Reading a Basic, Aromatic Patch: A Minibinder Meets a Repressor

Let's start with the chemical problem. The target is a transcriptional repressor from Chloroflexota, and the patch we want to cover is a mixed one. Several arginines give it positive charge. Beside them lie aromatic rings, which offer flat, greasy surface, and small polar side chains, which need hydrogen-bonding partners or at least neighbours that don't bury them badly. A binder has to answer the charge, cover the rings and respect the polar spots, all with one small surface.

Here are the two partners, each numbered from the first residue shown.

Target, the repressor: MSEPSTMQRAAAALQTHGYRITPQRTMILEAVFETDAHITADGLFEQVKKRYPHISFSTVYRTLELLRDSGIVTQTDLGGGRWQYHPVDKAHHHHLICQGCGTVVTAPEVLLSGVQRELSETYGFDALMTHYAIFGRCRNCR

Starting binder, a minibinder of 79 residues: SYLAQTERLGELLEERAGGNEVLLNLIEEVEDSVDFLRKHPISLEARRRDAEAVFGNVRVELDAAGISADEILAEARAA

Predicted starting complex, target first:
Amino acid sequence: MSEPSTMQRAAAALQTHGYRITPQRTMILEAVFETDAHITADGLFEQVKKRYPHISFSTVYRTLELLRDSGIVTQTDLGGGRWQYHPVDKAHHHHLICQGCGTVVTAPEVLLSGVQRELSETYGFDALMTHYAIFGRCRNCR
Amino acid sequence: SYLAQTERLGELLEERAGGNEVLLNLIEEVEDSVDFLRKHPISLEARRRDAEAVFGNVRVELDAAGISADEILAEARAA
């Protein structure tokens, strides 16, 4: 039995939240799930516009908001007004963000497991630590 | 204003919708643009480009569906 594609599951989630799956939204969903890379609204817009010249930025931006609000993608603030989106099923890593040069390093989810354990044991707080942006300065900027 | 034109476009499409899937899809797209234009203080040029994209898509989709776009788009632009 074949499983629904990630795009099909995303479309179903939007419909469950009362949104129409318009042709434009289908094109945007296809573009979001064609890559394993982090996606910005501007980058996604330029990608979709190559195929569909009449796509508006507002439609792209709004669709990403709907996916975020429906729990399909996560939104990560990279600082400086840079927002990235990542499908939730692939958002099990952290970002180390250099404030000096803007370099972004992907770190494994387990990086913060000790912090998560201490929050639970010492503060009785079960933290959700699957996808964090950690700001600092890299070895070249420190 | 481009916001007023886009709002008027939505009204004109809603008047004609009657359950037509093409029109319902376009209404949702126009509503996305209206919502974006209201919330985001972007440059006049960026607003123009977004409105032109929305109007262009409405024309393409209405033409493909055999629905005359000329009056709808002209009336919306007069707002």
């Amino acid at each position: 039995m074949s499983e629904p594609s990630t795009m099909q599951r995303a479309a179903a989630a939007l419909q469950t939240h009362g949104y129409r799956i318009t042709p434009q939204r289908t094109m945007i969903l296809e573009a979001v799930f064609e890559t394993d890379a982090h996606i910005t609204a501007d980058g996604l817009f330029e990608q979709v516009k190559k195929r569909y010249p009449h796509i508006s930025f507002s439609t792209v931006y709004r669709t990403l908001e709907l996916l975020r609000d429906s729990g399909i993608v996560t939104q990560t603030d990279l600082g400086g007004g840079r927002w990235q989106y990542h499908p939730v099923d692939k958002a099990h890593h952290h970002h180390l963000i250099c404030q000096g040069c803007g370099t972004v390093v992907t770190a494994p989810e387990v990086l913060l497991s000790g912090v998560q354990r201490e929050l639970s044991e010492t503060y009785g707080f079960d933290a959700l630590m699957t996808h964090y942006a950690i700001f600092g300065r890299c070895r070249n900027c420190r | 204003s481009y916001l007023a034109q886009t709002e008027r476009l939505g009204e004109l499409l809603e008047e004609r919708a009657g359950g037509n899937e093409v029109l319902l899809n376009l209404i949702e797209e126009v509503e996305d643009s209206v919502d974006f234009l209201r919330k985001h203080p972007i440059s006049l040029e960026a607003r123009r480009r977004d409105a032109e994209a929305v109007f262009g898509n409405v024309r393409v989709e209405l033409d493909a569906a055999g629905i005359s776009a000329d009056e709808i788009l002209a009336e919306a632009r007069a707002a």

On the target, the basic residues are Arg20, Arg25 and Arg62. The aromatics are Tyr52, Phe57 and Tyr61, with Gln24, Thr22, His54, Ser56 and Ser58 among them. The binder meets this surface with helices 2 and 3. On helix 2, Glu21, Glu28 and Asp32 face the arginines, while Phe36 covers Phe57, Ser58 and Tyr61. On helix 3, the side chain of Asp50 hydrogen-bonds to Ser58 and to the backbone of Phe57 and Ser58.

Everything said here about shapes and binding is inferred by computation; none of it has been observed in an experiment. Each candidate is compared with the template, meaning the best design so far.

1. Our opening candidate carries Asn57Ser, on helix 3 of the binder. It ranks higher than the template in the predictions, so serine is carried forward. The old asparagine makes only marginal contact with the target's Gln24 and His54. The new serine hydrogen-bonds to Gln24 and Tyr52 and rests against the Tyr52 ring, and the binder's Glu61 also gains a hydrogen bond to Tyr52. A likely reason is that a small hydroxyl side chain suits this polar, crowded corner better than a bulkier amide.

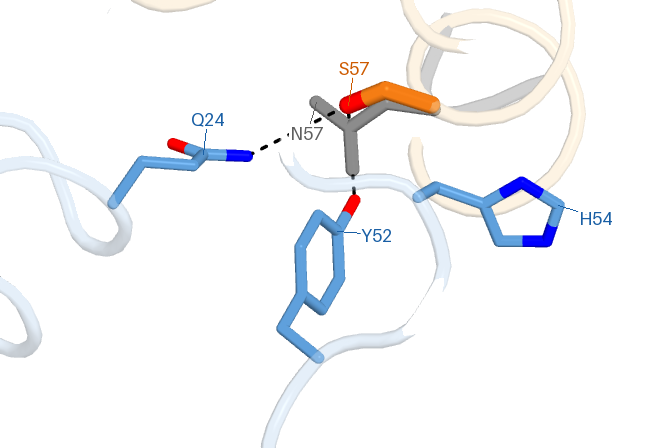
Asn57Ser in close-up, with the old side chain in gray, the new one in orange and the target's Gln24, Tyr52 and His54 in blue. These views use one predicted model apiece and draw its polar contacts as dashes; the text follows the consensus of the predictions, so the two can differ.

2. Next comes Asp50Glu, also on helix 3. The modelled interaction is essentially unchanged, and the template stays as it is. Aspartate hydrogen-bonds to Ser58 and to the backbone of Phe57 and Ser58. Glutamate makes the same hydrogen bonds and adds some packing against Ser58. Presumably the carboxylate is what counts here, and one extra carbon in the chain does little to disturb it.

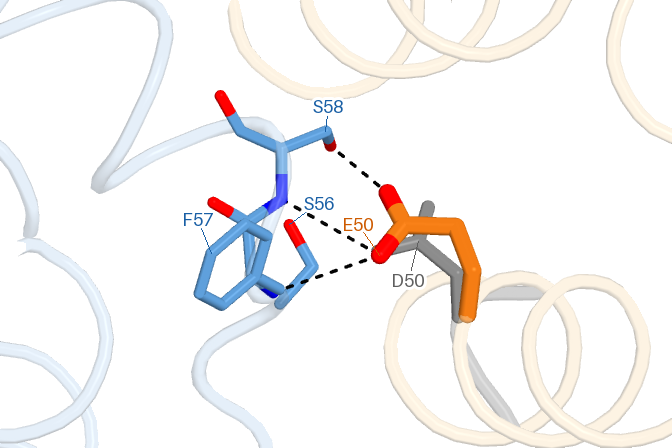
Asp50Glu in close-up, with the target's Ser56, Phe57 and Ser58.

3. Now we move to helix 2 and the mutation Phe36Tyr. Predicted binding holds level, so the template keeps its phenylalanine. Both rings cover the same target residues: Phe57, Ser58 and Tyr61. Tyrosine differs by a single hydroxyl, which picks up no hydrogen bond in the model. The aromatic face is probably doing the work in both versions.

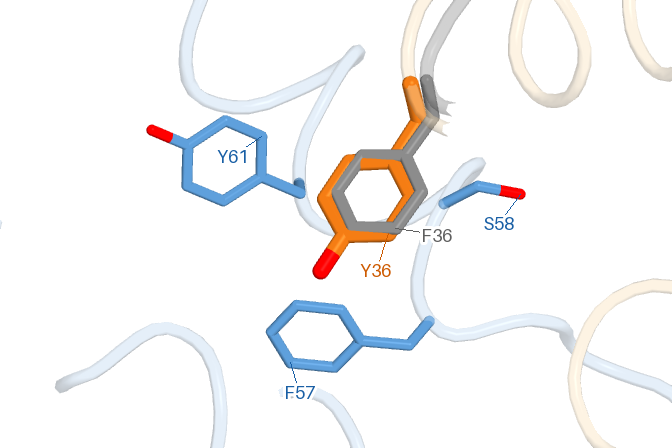
Phe36Tyr in close-up, with the target's Phe57, Ser58 and Tyr61.

4. This candidate pairs Phe36Val on helix 2 with Val54Ile on helix 3. It ranks about equal to the template, which is retained. Valine is much smaller than phenylalanine and keeps only Ser58, giving up Phe57 and Tyr61. Isoleucine at 54, slightly larger than valine, now packs against the target's Ser56. Hydrogen bonds to Gln24 from the binder's Glu29 and Ser57 also disappear. The added packing at 54 may offset some of the loss at 36, but the pair can't tell us.

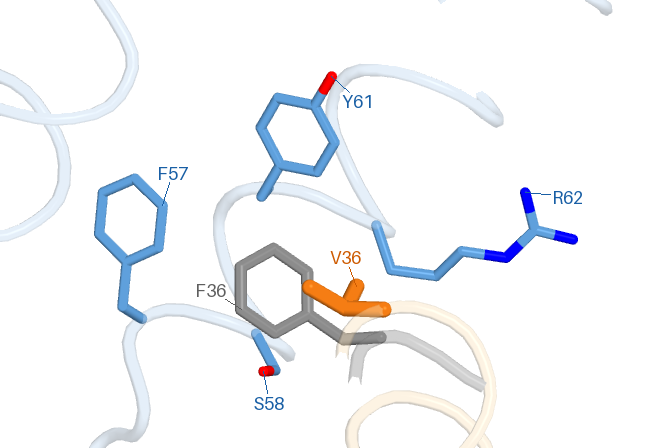
Phe36Val in close-up, with the target's Phe57, Ser58, Tyr61 and Arg62.

5. Gly56Arg puts a long, charged side chain on helix 3 where there was none. The prediction barely moves, and the glycine template stands. Glycine only grazes the target's His54, whereas arginine lies against it. Elsewhere Asp50 gains packing on Ser58, while Ser57 loses its hydrogen bond to Gln24. The contacts shift in both directions, which fits a level result without proving its cause.

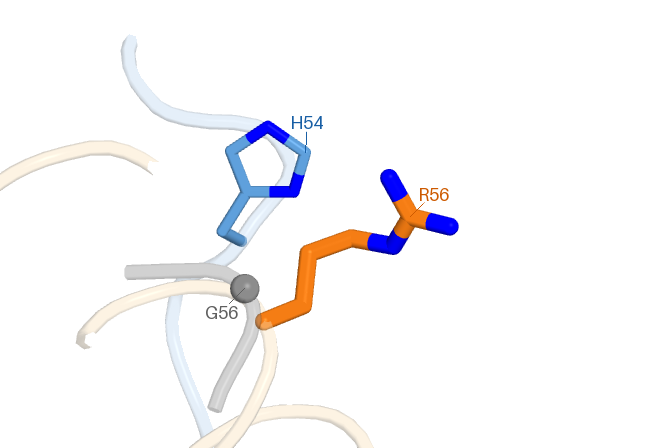
Gly56Arg in close-up, with the target's His54.

6. Glu21Arg reverses the charge at a position on helix 2. This candidate is predicted to bind more weakly, and the template is kept. Glutamate forms a salt bridge with the target's Arg20. Arginine places a second positive charge beside it, so an attraction is swapped for a likely repulsion.

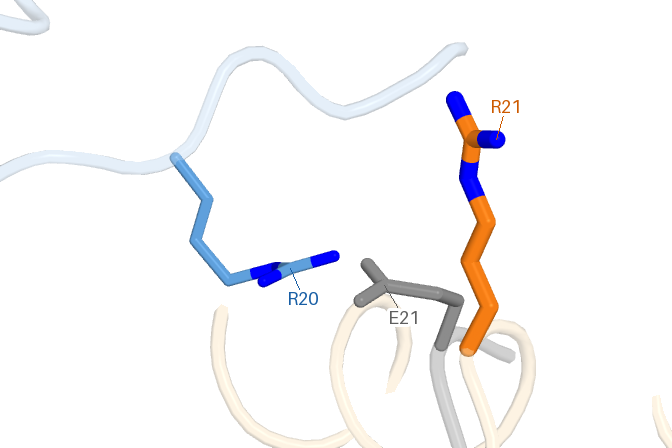
Glu21Arg in close-up, with the target's Arg20.

7. Here Phe36Ile on helix 2 comes together with Glu61Asp on helix 3. The pair is predicted to diminish binding severely, and the template is unchanged. Isoleucine still touches Ser58 and Tyr61 but leaves Phe57. Aspartate, one carbon shorter than glutamate, loses the hydrogen bond to Tyr52, and the neighbouring Ser57 loses its packing on that same ring. The shorter acid may simply fall short, but the blame can't be divided between the two mutations.

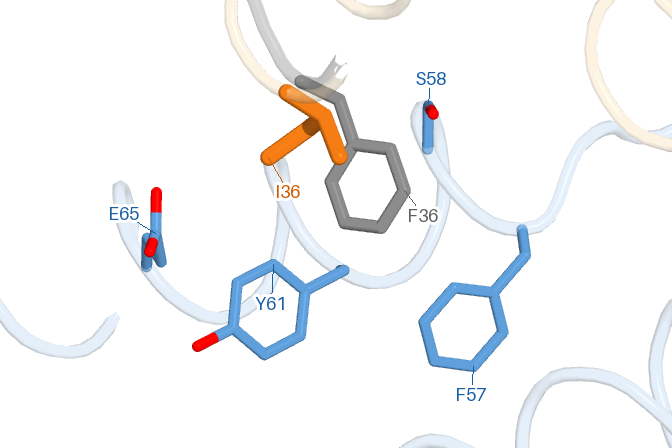
Phe36Ile in close-up, with the target's Phe57, Ser58, Tyr61 and Glu65.

8. Glu28Trp sets the largest natural side chain in the middle of helix 2. The candidate ranks far lower, and glutamate remains in the template. That glutamate forms a salt bridge with the target's Arg25, hydrogen-bonds to the backbone of Arg20 and packs around Arg20, Thr22 and Arg25. With tryptophan, the model offers no binding arrangement it can trust, so there are no new contacts to read. Sheer bulk is the simplest suspect.

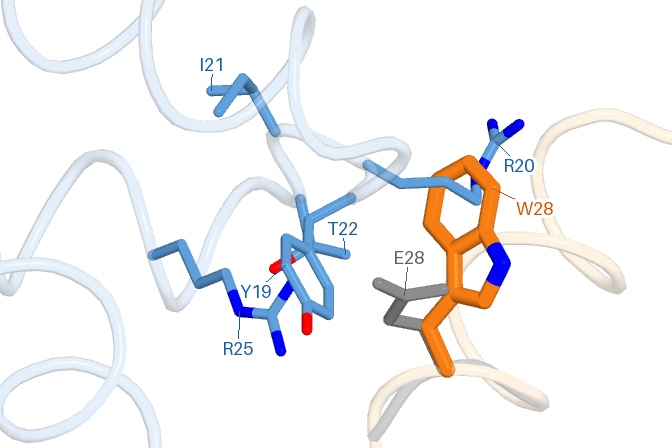
Glu28Trp in close-up, laid onto the earlier design's pose, with the target's Tyr19, Arg20, Ile21, Thr22 and Arg25.

9. Same position, different chemistry: Glu28Val. This one is predicted to bind more tightly, and valine enters the template. On paper it gives up a good deal, namely the salt bridge with Arg25 and the hydrogen bond to the backbone of Arg20. Ser57 also loses its hydrogen bond to Gln24. What remains is compact packing on Arg20 and Thr22. One plausible reading is that burying a charged group here costs more than its contacts repay, while a small nonpolar side chain avoids that cost.

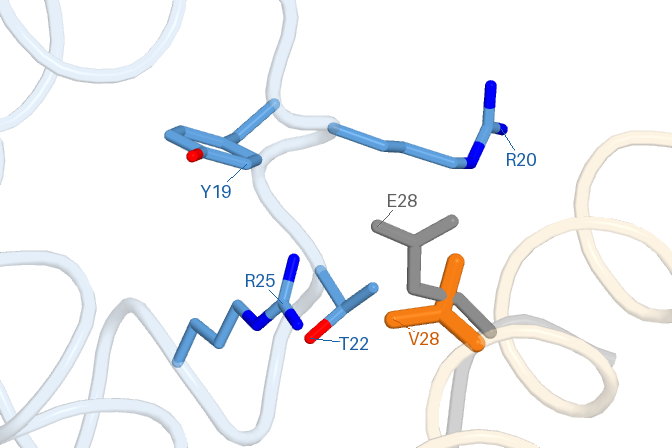
Glu28Val in close-up, with the target's Tyr19, Arg20, Thr22 and Arg25.

10. Phe36Tyr and Asp50Glu now appear in one candidate, built on the valine template. The modelled interaction stays where it was, and neither mutation is adopted. Tyrosine covers Phe57, Ser58 and Tyr61 as phenylalanine does. Glutamate repeats aspartate's hydrogen bonds to Ser58 and to the backbone of Phe57 and Ser58. Each swap preserves the type of side chain, aromatic for aromatic and acid for acid, which probably explains the steadiness.

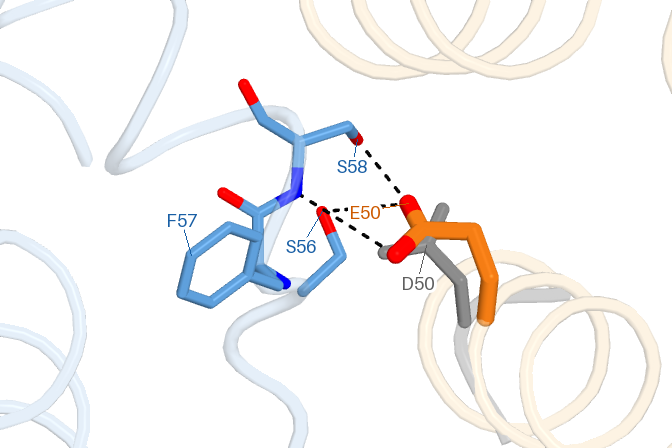
Asp50Glu in close-up, with the target's Ser56, Phe57 and Ser58.

11. Val28Asp returns a negative charge to position 28 on helix 2, in a shorter form than the original glutamate. The candidate ranks lower than the template, so valine stays. Aspartate does form a salt bridge with the target's Arg20 and packs against it, but contact with Thr22 is gone. As with glutamate, the charge seems not to repay its cost at this spot.

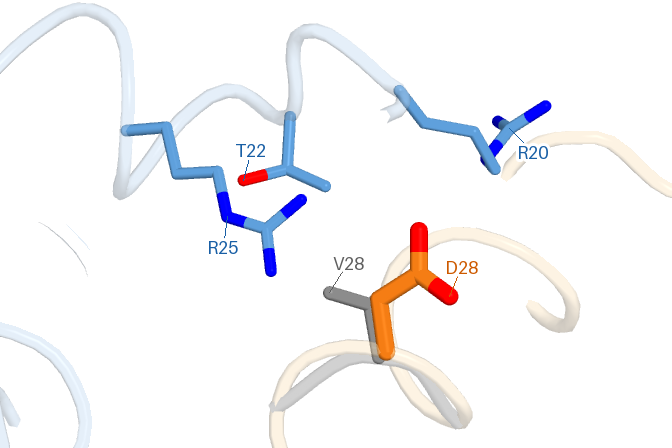
Val28Asp in close-up, with the target's Arg20, Thr22 and Arg25.

12. Two helix 2 mutations travel together here, Glu21Gln and Phe36Trp. Predicted binding comes out on a par with the template, which is left alone. Glutamine trades the salt bridge with Arg20 for a hydrogen bond. Tryptophan covers Phe57, Ser58 and Tyr61 and reaches Arg62 as well. Around them, Ser33 gains a hydrogen bond to Ser58, Leu37 packs on Ser58 and Ile42 on Phe57, while His40 leaves Tyr61. Asp35 also moves away from the like charge of the target's Glu65. The contacts look richer overall, and they don't explain why the ranking fails to follow.

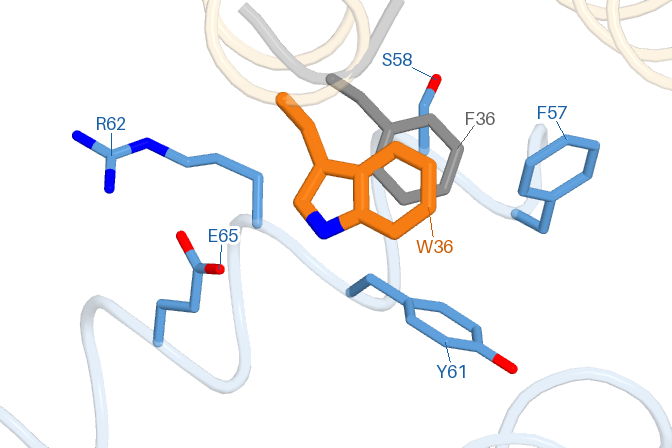
Phe36Trp in close-up, with the target's Phe57, Ser58, Tyr61, Arg62 and Glu65.

13. Glu29Thr joins Phe36Tyr, both on helix 2. This candidate ranks higher, and both mutations pass into the template. Glutamate at 29 packs on the target's Gln24; threonine only skims Gln24 and Thr59. Tyrosine keeps phenylalanine's contacts with Phe57, Ser58 and Tyr61, and Ser57 loses its hydrogen bond to Tyr52. Nothing in these contacts accounts for a gain. Phe36Tyr made no real difference on earlier templates, which hints that threonine matters, but Glu29Thr is never seen alone.

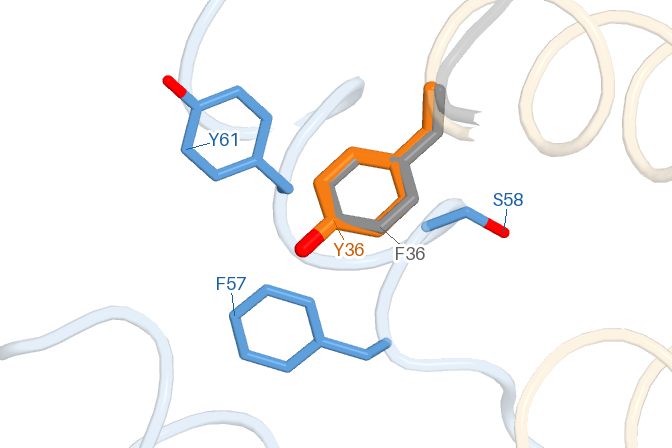
Phe36Tyr in close-up, with the target's Phe57, Ser58 and Tyr61.

14. Asp50Ala strips the carboxylate from helix 3. The modelled interaction gets drastically weaker, and aspartate is retained. In the template, that side chain hydrogen-bonds to Ser58 and to the backbone of Phe57 and Ser58. Alanine can make no side-chain hydrogen bonds at all, and the model no longer settles on a credible way of binding. The likely cause is polar groups on the target left without their partner.

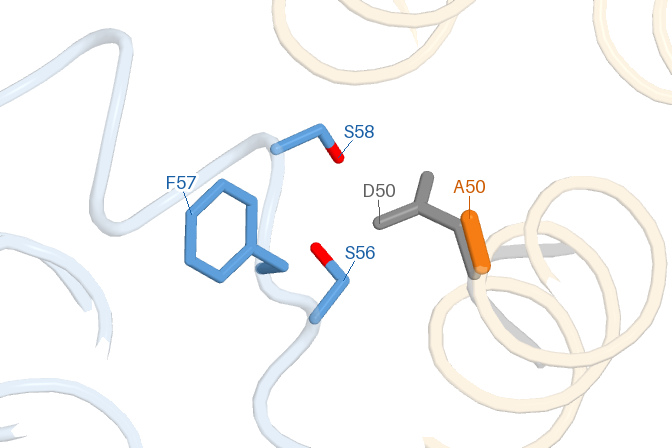
Asp50Ala in close-up, laid onto the earlier design's pose, with the target's Ser56, Phe57 and Ser58.

15. Val60Leu is a modest enlargement on helix 3. It leaves the prediction about level, and valine stays in place. Valine packs on the target's His54; leucine does the same and also reaches Tyr52. Both are nonpolar and close in size, so a small effect is no surprise.

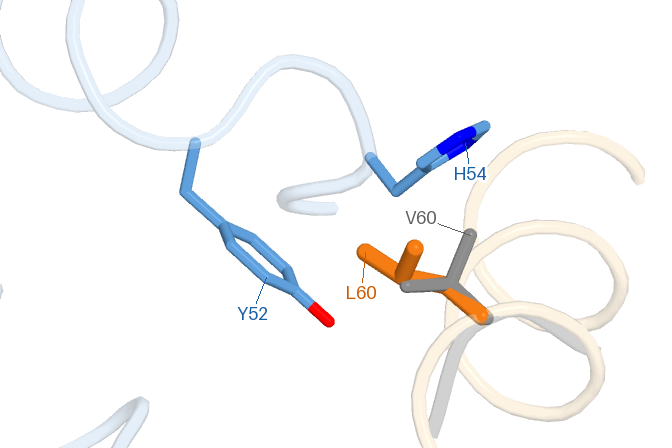
Val60Leu in close-up, with the target's Tyr52 and His54.

16. Glu21Gln is back, this time with Asn25Gly, again on helix 2. The pair is predicted to bind more weakly, and the template holds. Glutamine replaces the salt bridge to Arg20 with a hydrogen bond, as before. Asparagine at 25 hydrogen-bonds to Arg20 and packs on Thr22 and Pro23, whereas glycine, with no side chain, just brushes Thr22. Since Glu21Gln was tolerated beside Phe36Trp, suspicion leans toward the glycine, though this pair doesn't isolate it.

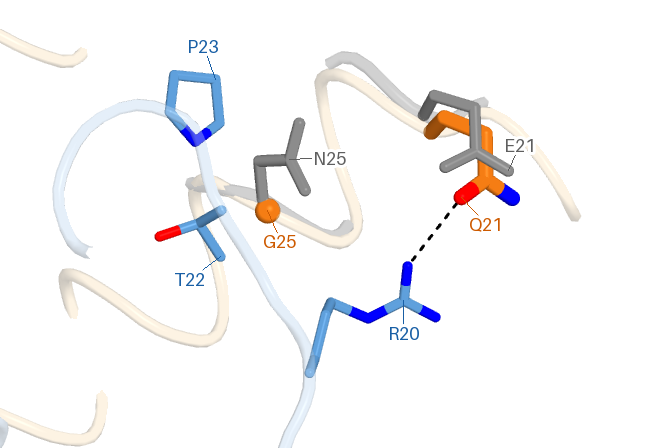
Asn25Gly and Glu21Gln in close-up, with the target's Arg20, Thr22 and Pro23.

17. Leu24Phe on helix 2 is combined with Asp50Gln on helix 3. The candidate ranks far lower, and the template is untouched. Phenylalanine loses most of leucine's packing on Arg20, and the nearby salt bridge from Glu21 to Arg20 breaks. Glutamine stays near Ser56, Phe57 and Ser58 but makes none of aspartate's hydrogen bonds. It is polar yet uncharged, so the missing negative charge may matter; how much the phenylalanine adds is unknown.

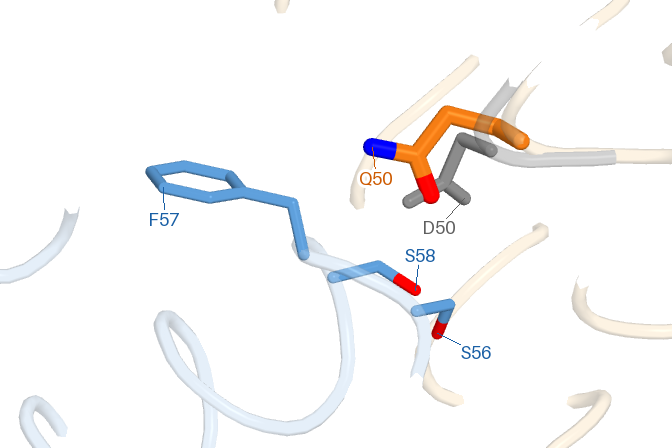
Asp50Gln in close-up, with the target's Ser56, Phe57 and Ser58.

18. Gly56Asn revisits the glycine on helix 3. The ranking hardly changes, and glycine remains. Asparagine packs on the target's His54, which glycine scarcely meets. Arginine behaved the same way here, so extra contact with His54 appears to be worth little.

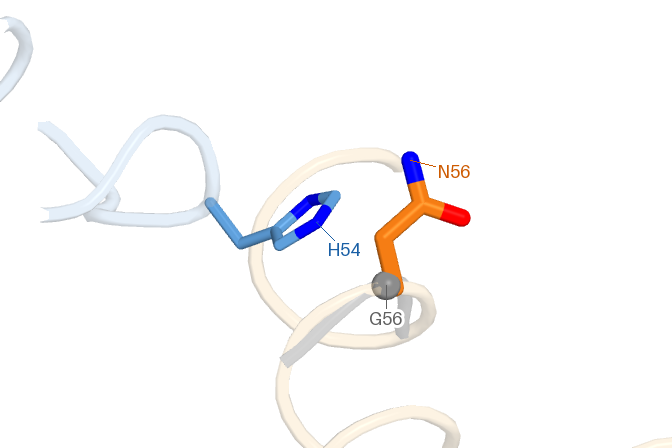
Gly56Asn in close-up, with the target's His54.

19. Tyr36Arg and Asp50Tyr arrive together, one on each binding helix. The pair is predicted to bind much more weakly, and the template stands. Tyrosine at 36 had covered Phe57, Ser58 and Tyr61, and aspartate at 50 had held Ser58 and the backbone beside it. With both replaced, the model finds no dependable pose. Losing the acid at 50 is probably a large part of this, given the alanine result, but arginine's share can't be separated.

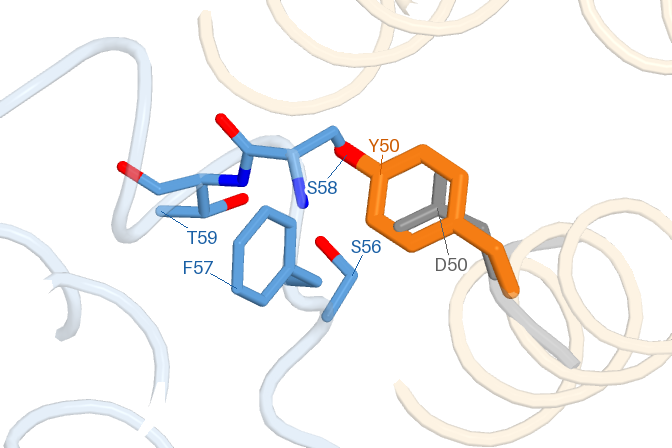
Asp50Tyr in close-up, laid onto the earlier design's pose, with the target's Ser56, Phe57, Ser58 and Thr59.

That completes the series. The best design is the template after Glu29Thr/Phe36Tyr, which carries Asn57Ser, Glu28Val, Glu29Thr and Phe36Tyr. It is predicted to bind far more tightly than the starting binder, with a confidently modelled interface.

Best design: SYLAQTERLGELLEERAGGNEVLLNLIVTVEDSVDYLRKHPISLEARRRDAEAVFGSVRVELDAAGISADEILAEARAA

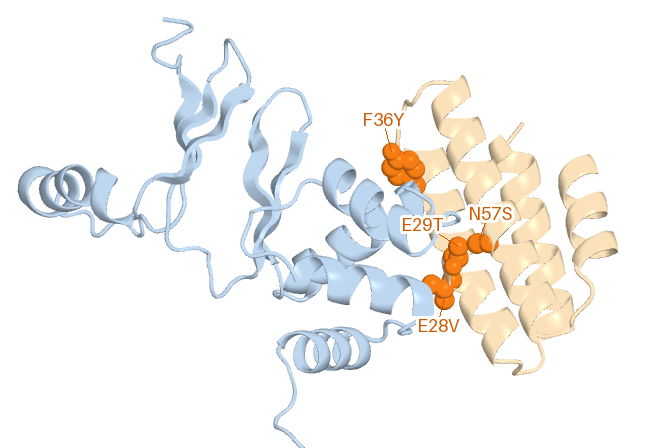
The whole final complex, with the target in pale blue, the binder in pale orange and the side chains that differ from the start as orange spheres.

So what does this target want from a binder, as far as the predictions go?

First, they favor an acid at position 50. Aspartate and glutamate both hydrogen-bond to Ser58 and to the backbone of Phe57 and Ser58. Alanine alone is severely damaging, and glutamine and tyrosine fare just as badly in company with other mutations.

Second, they favor an aromatic ring at position 36, over Phe57, Ser58 and Tyr61. Phenylalanine and tyrosine are nearly interchangeable, and tryptophan is tolerated alongside Glu21Gln. Valine also holds level, but with Val54Ile beside it, so the ring is a sound choice rather than a proven necessity. Isoleucine and arginine appear only in pairs that do very poorly.

Third, charge helps in some places and not in others. At position 21, glutamate suits Arg20, glutamine may serve, and a positive side chain is best avoided. At position 28, a few residues along the same helix, small and nonpolar valine is preferred to either acid, and tryptophan is to be avoided. Asp32 keeps its salt bridge with Arg25 throughout, though it is never varied.

Fourth, the polar edges want modest, well-fitted side chains. Serine at 57 sits well against Tyr52. Asparagine at 25 looks worth keeping for Arg20, Thr22 and Pro23, and glutamate at 61 for its hydrogen bond to Tyr52, although the evidence for both comes from paired mutations. Threonine at 29 is promising on the same terms.

Finally, positions 56 and 60 are forgiving: larger side chains there touch more of the target without improving the prediction. That may be the most useful habit to take away. Don't simply add contacts; ask whether each one meets a need the target really has.